The target was an SKP1 component POZ domain-containing protein from Caenorhabditis.

Target sequence: MTSQVWILLSEDGRCHAVSDMALRVSTELTKRVEQIGLLKGAKNALIVDNVSAECLLKVIQWSNTHTHASPDNQALLNSDEIKFFKGMNSRDICKLGLAAKALGNKSLENGCQKILLESNQSYYYFN

Starting nanobody, numbered sequentially: EVQLVESGGGLVQPGGSLRLSCTASGMLSGILSMGWYRQAPGNQRELAATISSGGSTNYADSVKGRFTISRDKNTVYLQMNSLKPEDTAVYYCHLIQRIATPFRAAYWGQGTQVTVSS

Here is the predicted structure of the unmutated complex.
């Protein structure tokens, strides 16, 4: 009754479940889910092109922890957010940022920009 | 909303023929492909045939030479000849359309039963 789960397909056909609350973090994604009117069950699916299954999974993971409004343009990344990017090189983070932009996930787009900027500052200080 | 209405299923003897049809209606913005998948009891849903907007066809090996897919506007047809008991399944209409970059939508019909039995 309270939460609804939506099914998304990445370009490779893998299924990704996303809650209604997490979906709303990605405004373009929300718009298209509402436009196609997903029916009960596995009758209809939204396919997201040019976004890898790995990127889409990361978008959903971020959205699950950012379901409320974010003061994203002023704050530094917190320790959990920094951990979210652990193990990703700058190319992966850039790809994720582009995926976030395409899906309308502003908080993740900003987070990707912040982690890239902080990595550059850390590089200068250590070298 | 997009709706898919299938028809043409039924019971037929081995060697017989059936013609399935599926008409898409509703908010159609540009059909990229239509086709048919089938699911026998206890099995996974599998491709039978698809046809792209450009007319390119793709068939499962198990139906090549016996099934022919064709499309007229928003209606797709599957002509099934030389039917075998192994073709017994629920046949589902499938449609993919572009709604906005980078998004596509996939739709399924409710299915129509095809039974090939002596």
């Amino acid at each position: 009754m309270t939460s609804q789960v939506w099914i998304l397909l990445s370009e490779d056909g893998r299924c990704h479940a996303v809650s209604d609350m997490a979906l709303r973090v990605s405004t373009e994604l929300t718009k298209r889910v509402e436009q196609i009117g997903l029916l009960k069950g596995a009758k209809n699916a939204l396919i997201v092109d040019n976004v890898s299954a790995e990127c889409l999974l990361k978008v959903i993971q971020w959205s699950n922890t950012h379901t409320h409004a974010s003061p994203d343009n002023q704050a530094l990344l917190n320790s959990d957010e920094i951990k979210f990017f652990k193990g990703m090189n700058s190319r992966d983070i850039c790809k994720l940022g582009l995926a976030a932009k395409a899906l309308g996930n502003k908080s993740l787009e900003n987070g990707c920009q912040k982690i890239l900027l902080e990595s550059n500052q850390s590089y200068y200080y250590f070298n | 909303e997009v709706q898919l209405v299938e028809s043409g299923g039924g019971l037929v003897q081995p060697g017989g023929s059936l013609r399935l049809s599926c008409t898409a209606s509703g908010m159609l913005s540009g059909i990229l492909s239509m086709g048919w998948y089938r699911q026998a009891p206890g099995n996974q849903r599998e491709l039978a045939a698809t046809i792209s907007s450009g007319g390119s066809t793709n068939y499962a090996d198990s139906v090549k030479g016996r099934f022919t897919i064709s499309r007229d506007k928003n209606t797709v047809y599957l002509q099934m000849n030389s039917l075998k008991p192994e073709d017994t399944a629920v046949y589902y209409c499938h449609l993919i359309q572009r709604i906005a970059t980078p998004f596509r939508a996939a739709y399924w019909g409710q299915g129509t039963q095809v039974t090939v039995s002596s």

All structures and effects described here were predicted computationally and have not been verified by experiment.

The first trial made the substitution A106→S in the binder's CDR3 loop, where alanine formed a backbone hydrogen bond with A45 in a target strand. The result was a predicted gain, and the variant became the current lead. Serine kept the bond and also rested against target I47, suggesting that its hydroxyl group extended the contact along the strand while adding little bulk.

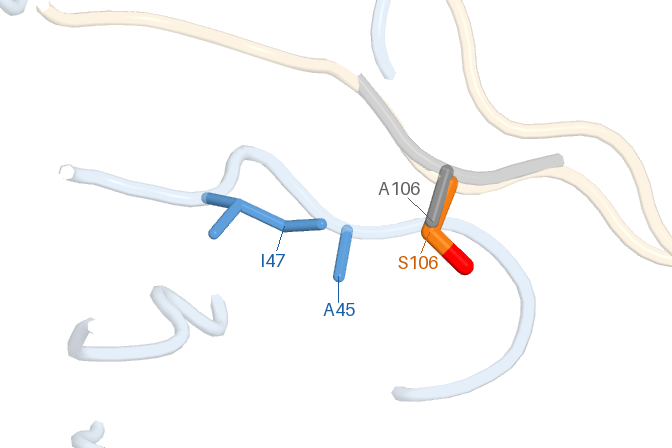
A106→S beside target A45 and I47, with the old side chain in gray, the new one in orange and target residues in blue. Only one of the repeated predictions is pictured each time, with dashes for its possible hydrogen bonds; the text counts only contacts that most of the models share.

Next, I99→L replaced a CDR3 isoleucine that lay against I36 in a target helix. The modelled interaction was essentially unchanged, and isoleucine was retained. Leucine only grazed target Q35, I36 and L46, while binder F103 picked up a contact with target E28. Either aliphatic side chain appeared acceptable here.

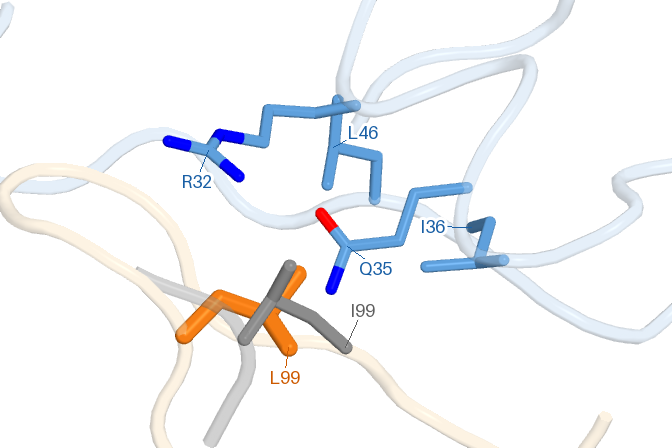
I99→L with target R32, Q35, I36 and L46.

P102→G removed a CDR3 proline that touched target D49, in the loop following the strand, and shared a backbone hydrogen bond with it. The modelled interaction got stronger, and the substitution was carried forward. Glycine bonded to the backbones of both D49 and N50. Binder I99 gained a backbone hydrogen bond to target Q35, A100 met target R32, and F103 exchanged its contact with target L29 for one with N50. Removing the proline ring probably freed the backbone to reach N50.

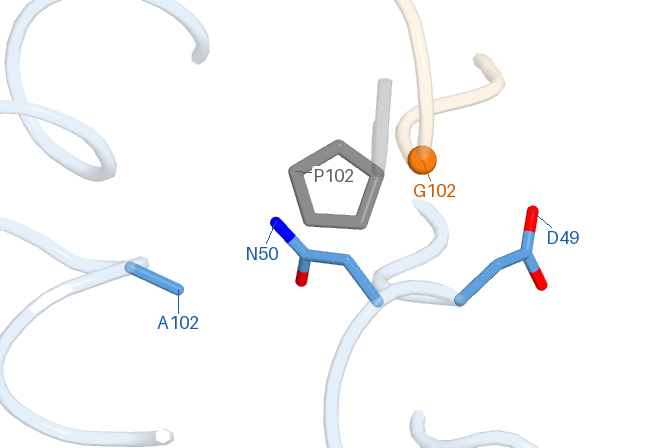
P102→G with target D49, N50 and A102.

A100→P altered the CDR3 alanine resting on R32 in the target helix. This variant was expected to be a much weaker binder and was set aside. It could not be placed reliably on the target, so no contacts were available to explain the loss, although proline may have restricted the loop to an unsuitable shape.

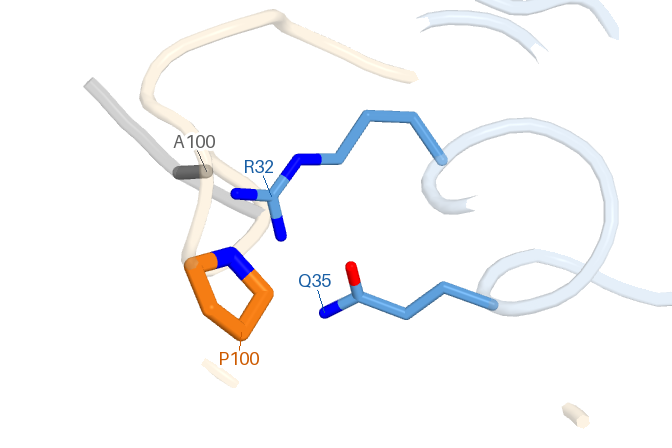
A100→P, overlaid on the lead's pose, with target R32 and Q35.

In the current lead, binder I99 touched target Q35 and I36 and made a backbone hydrogen bond to Q35. I99→D produced a large predicted loss and was not kept. No dependable binding arrangement emerged. Since leucine had been tolerated, the likely difficulty was placing a charged carboxylate beside the hydrophobic I36.

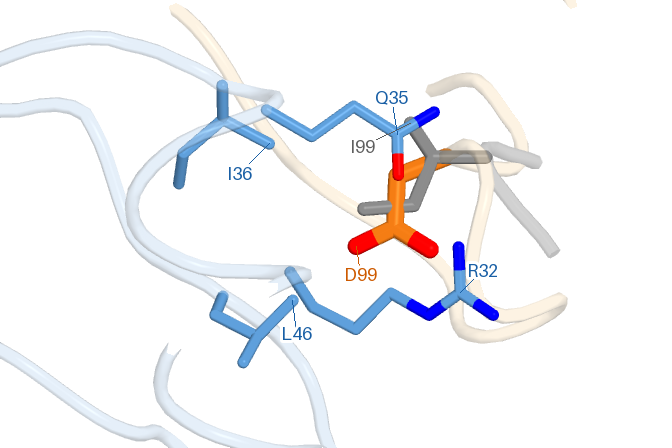
I99→D, overlaid on the lead's pose, with target R32, Q35, I36 and L46.

F103→L changed a CDR3 phenylalanine nestled among target R32, L46, V48, N50 and L103, between helices and strand. The modelled interaction got much weaker, so phenylalanine stayed. The new leucine reached only target L29, R32 and V48, and the hydrogen bonds from binder I99 to target Q35 and from G102 to target N50 disappeared. New contacts of binder I96 and Y107 with target I47 and L38, respectively, did not compensate. The aromatic ring probably filled this largely hydrophobic pocket more completely and steadied the neighboring backbone.

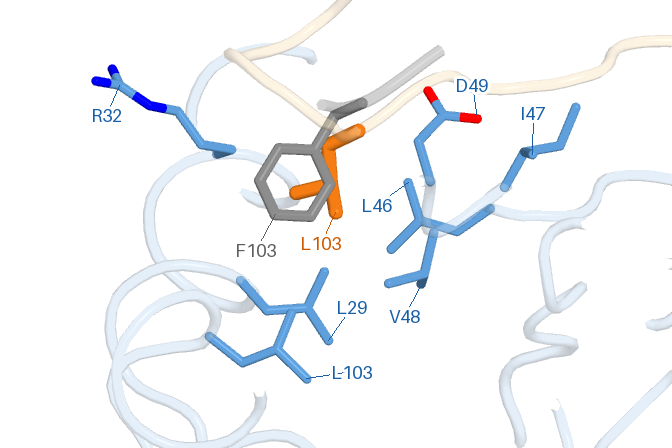
Binder F103→L among target L29, R32, L46, I47, V48, D49 and L103.

R104→L replaced a CDR3 arginine that lay along target I47 and D49, forming a backbone hydrogen bond with the former and a salt bridge with the latter. The predicted loss was large, and the lead was unchanged. Leucine preserved both the bond and the packing at I47 but no longer engaged D49. Hydrophobic contact alone apparently could not replace the charge pairing.

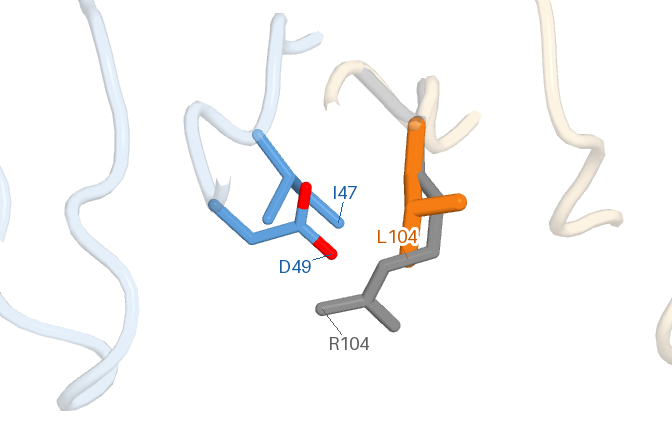
R104→L with target I47 and D49.

G102→V put a branched side chain on the binder glycine whose backbone bonded to target D49 and N50. The variant was expected to be a weaker binder and was dropped. Valine kept only the D49 bond, while binder F103 lost contact with N50 and I99 lost its bond to target Q35. Binder R98 gained a salt bridge with D49, and F103 regained target L29. Like proline, valine may have disfavored the backbone shape needed to reach N50.

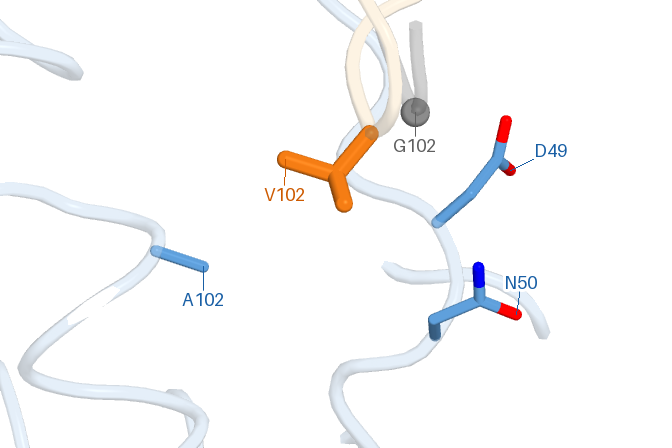
G102→V with target D49, N50 and A102.

R104→A shortened the binder arginine that covered target I47 and paired with the charge of D49. The modelled interaction became far weaker, and arginine was retained. The variant's position on the target was uncertain. Together with the leucine result, this pointed to the salt bridge as an important contribution of the side chain.

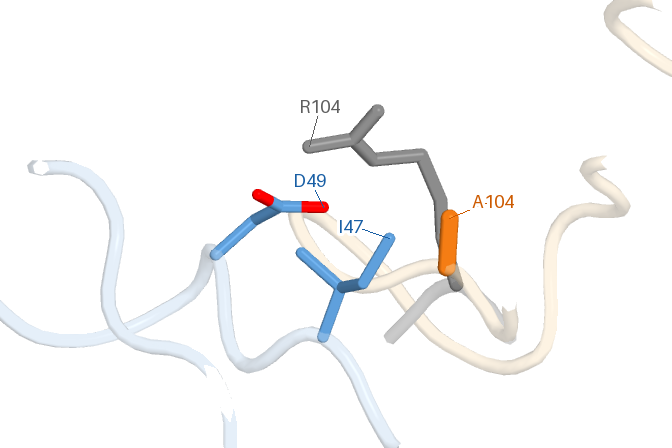
R104→A, overlaid on the lead's pose, with target I47 and D49.

At the end of CDR3, Y107→L replaced a tyrosine touching N44 in the target loop before the strand. This variant was expected to be a stronger binder and became the current lead, with S106 and G102 still in place. Leucine touched the same residue, so the contacts did not explain the gain. A smaller aliphatic side chain may simply have been easier to accommodate.

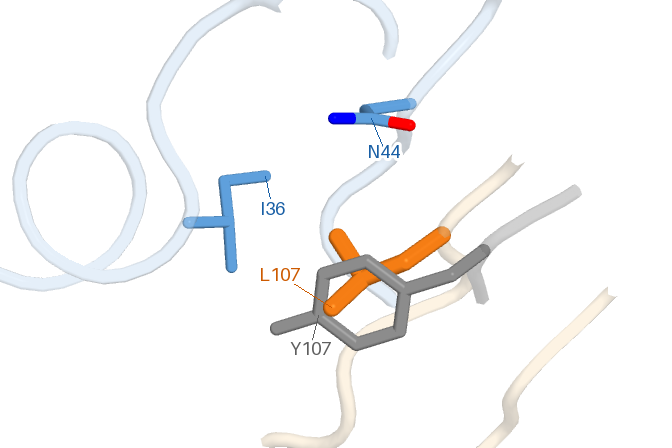
Y107→L with target I36 and N44.

S106→H enlarged the binder serine that bonded to the backbone of target A45 and leaned on I47. A large predicted loss followed, and serine was kept. Histidine made both of the same contacts, leaving the cause unclear. One possibility was that its ring was too bulky to sit comfortably against the strand.

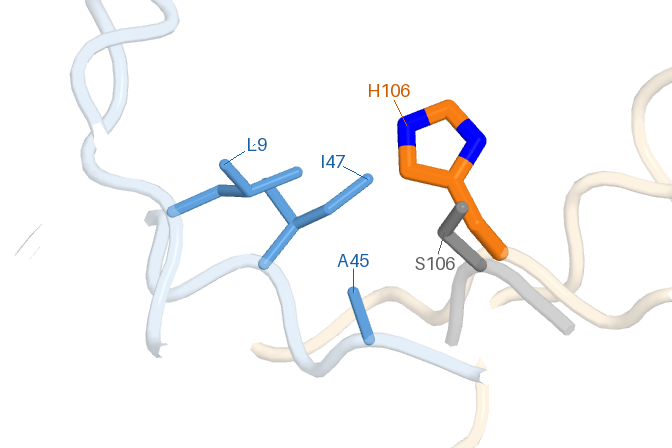
S106→H with target L9, A45 and I47.

G102→N added an amide side chain where the binder's glycine paired with the backbones of target D49 and N50. There was no appreciable predicted gain or loss, and glycine remained. Asparagine kept the D49 bond and still hydrogen-bonded to N50, though no longer backbone to backbone. Binder R98 formed a salt bridge with D49, while F103 lost its N50 contact. The alternative bond to N50 plausibly preserved what valine had lost.

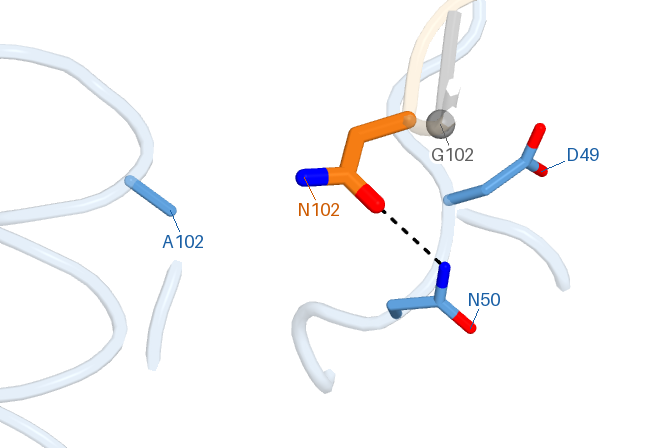
G102→N with target D49, N50 and A102.

S106→D introduced an acid in place of the binder serine contacting target A45 and I47. The modelled interaction got much weaker, and the substitution was discarded. No well-defined complex was obtained. A carboxylate may have been costly to shield from water against these nonpolar residues, and both aspartate and histidine were larger than the side chains tolerated here.

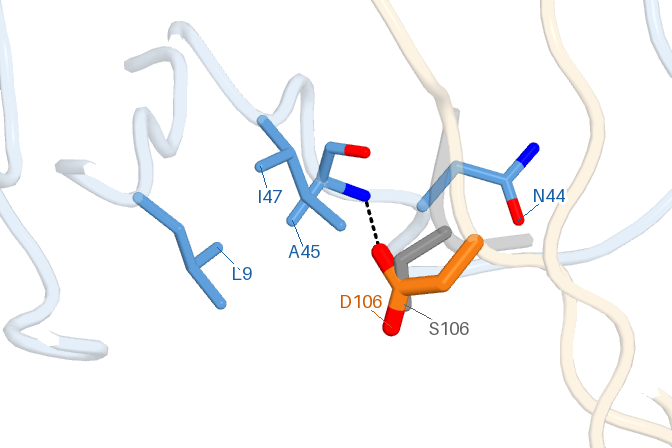
S106→D, overlaid on the lead's pose, with target L9, N44, A45 and I47.

G102→S placed a small polar side chain at the binder's backbone link to target D49 and N50. The variant was expected to bind about as well as the current lead, which was retained. Serine behaved like asparagine, keeping the D49 backbone bond and making a different hydrogen bond to N50. Again binder R98 paired with D49 and F103 lost touch with N50. The position seemed to accept neutral polar side chains that maintained a bond to N50.

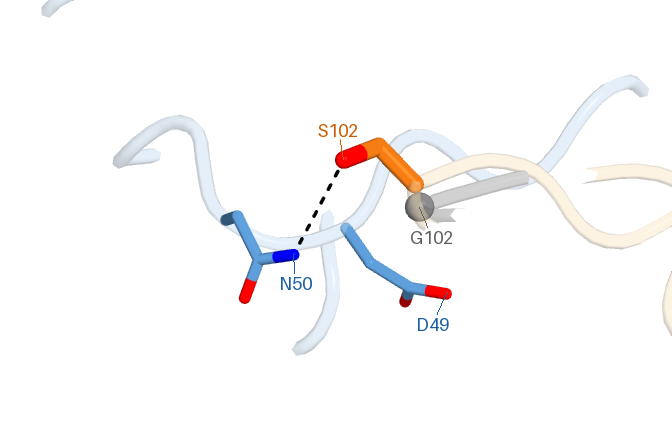
G102→S with target D49 and N50.

G102→E gave the same binder glycine, bonded to target D49 and N50, a longer, acidic side chain. This brought a large predicted loss and was not adopted. The binder had no reliable placement, but repulsion between glutamate and D49 was a plausible cause, given that neutral polar residues had been tolerated.

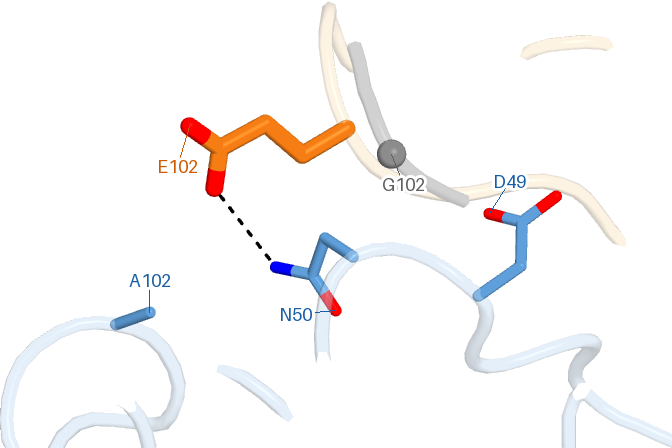
G102→E, overlaid on the lead's pose, with target D49, N50 and A102.

A100→F put an aromatic ring on the binder alanine adjoining target R32. The modelled interaction stayed about the same, and alanine was kept. Phenylalanine also touched only R32, suggesting that there was room for bulk but little to gain from it. The earlier loss with proline therefore more likely reflected backbone constraint than size.

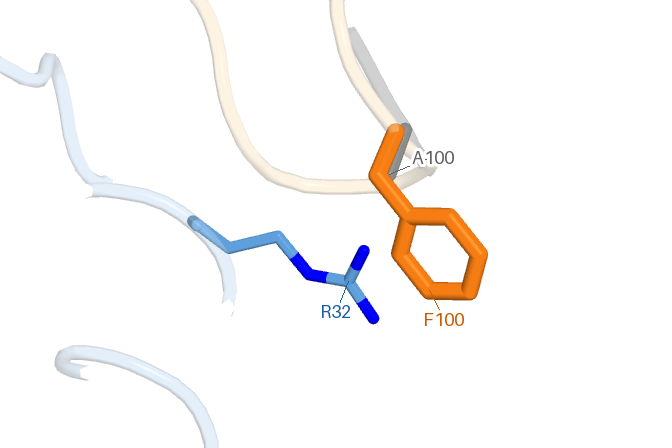
A100→F with target R32.

The best design overall carried P102→G/A106→S/Y107→L. It was expected to be a much stronger binder than the starting nanobody, and its interface was predicted with confidence.

Final sequence: EVQLVESGGGLVQPGGSLRLSCTASGMLSGILSMGWYRQAPGNQRELAATISSGGSTNYADSVKGRFTISRDKNTVYLQMNSLKPEDTAVYYCHLIQRIATGFRASLWGQGTQVTVSS

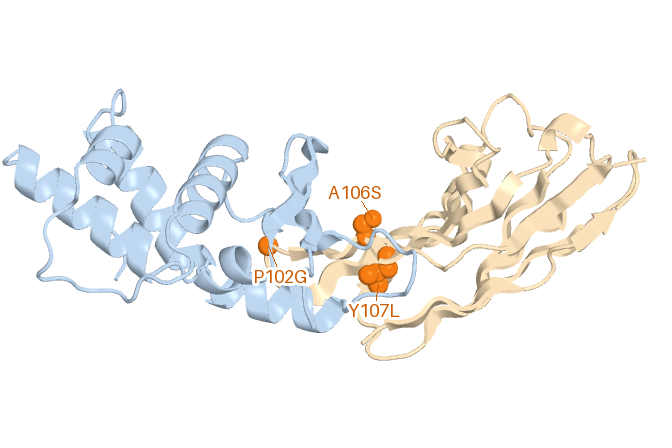
The whole final complex, with the target in pale blue, the binder in pale orange and the side chains that differ from the start as orange spheres.

Taken together, the predictions favored a CDR3 running along the target strand and its adjoining loop, with backbone hydrogen bonds from binder positions 106, 104 and 102 to target A45, I47 and D49/N50, respectively. On the binder, they favored an aromatic F103 filling the pocket around target L46, V48 and L103, and a positively charged R104 paired with target D49. Binder position 102 suited glycine, serine or asparagine, each able to bond to N50. Position 106 did best with a small, neutral serine, and 107 did better with leucine than with tyrosine. An aliphatic residue at binder position 99 suited the target helix near I36, which binder A105 also touched, while position 100 accepted alanine or phenylalanine. Framework W108 contacted target K43 and N44 but was never varied. The predictions argued against acids at binder positions 99, 102 and 106, proline at 100 or 102, valine at 102, histidine at 106, and giving up either the ring at 103 or the charge at 104.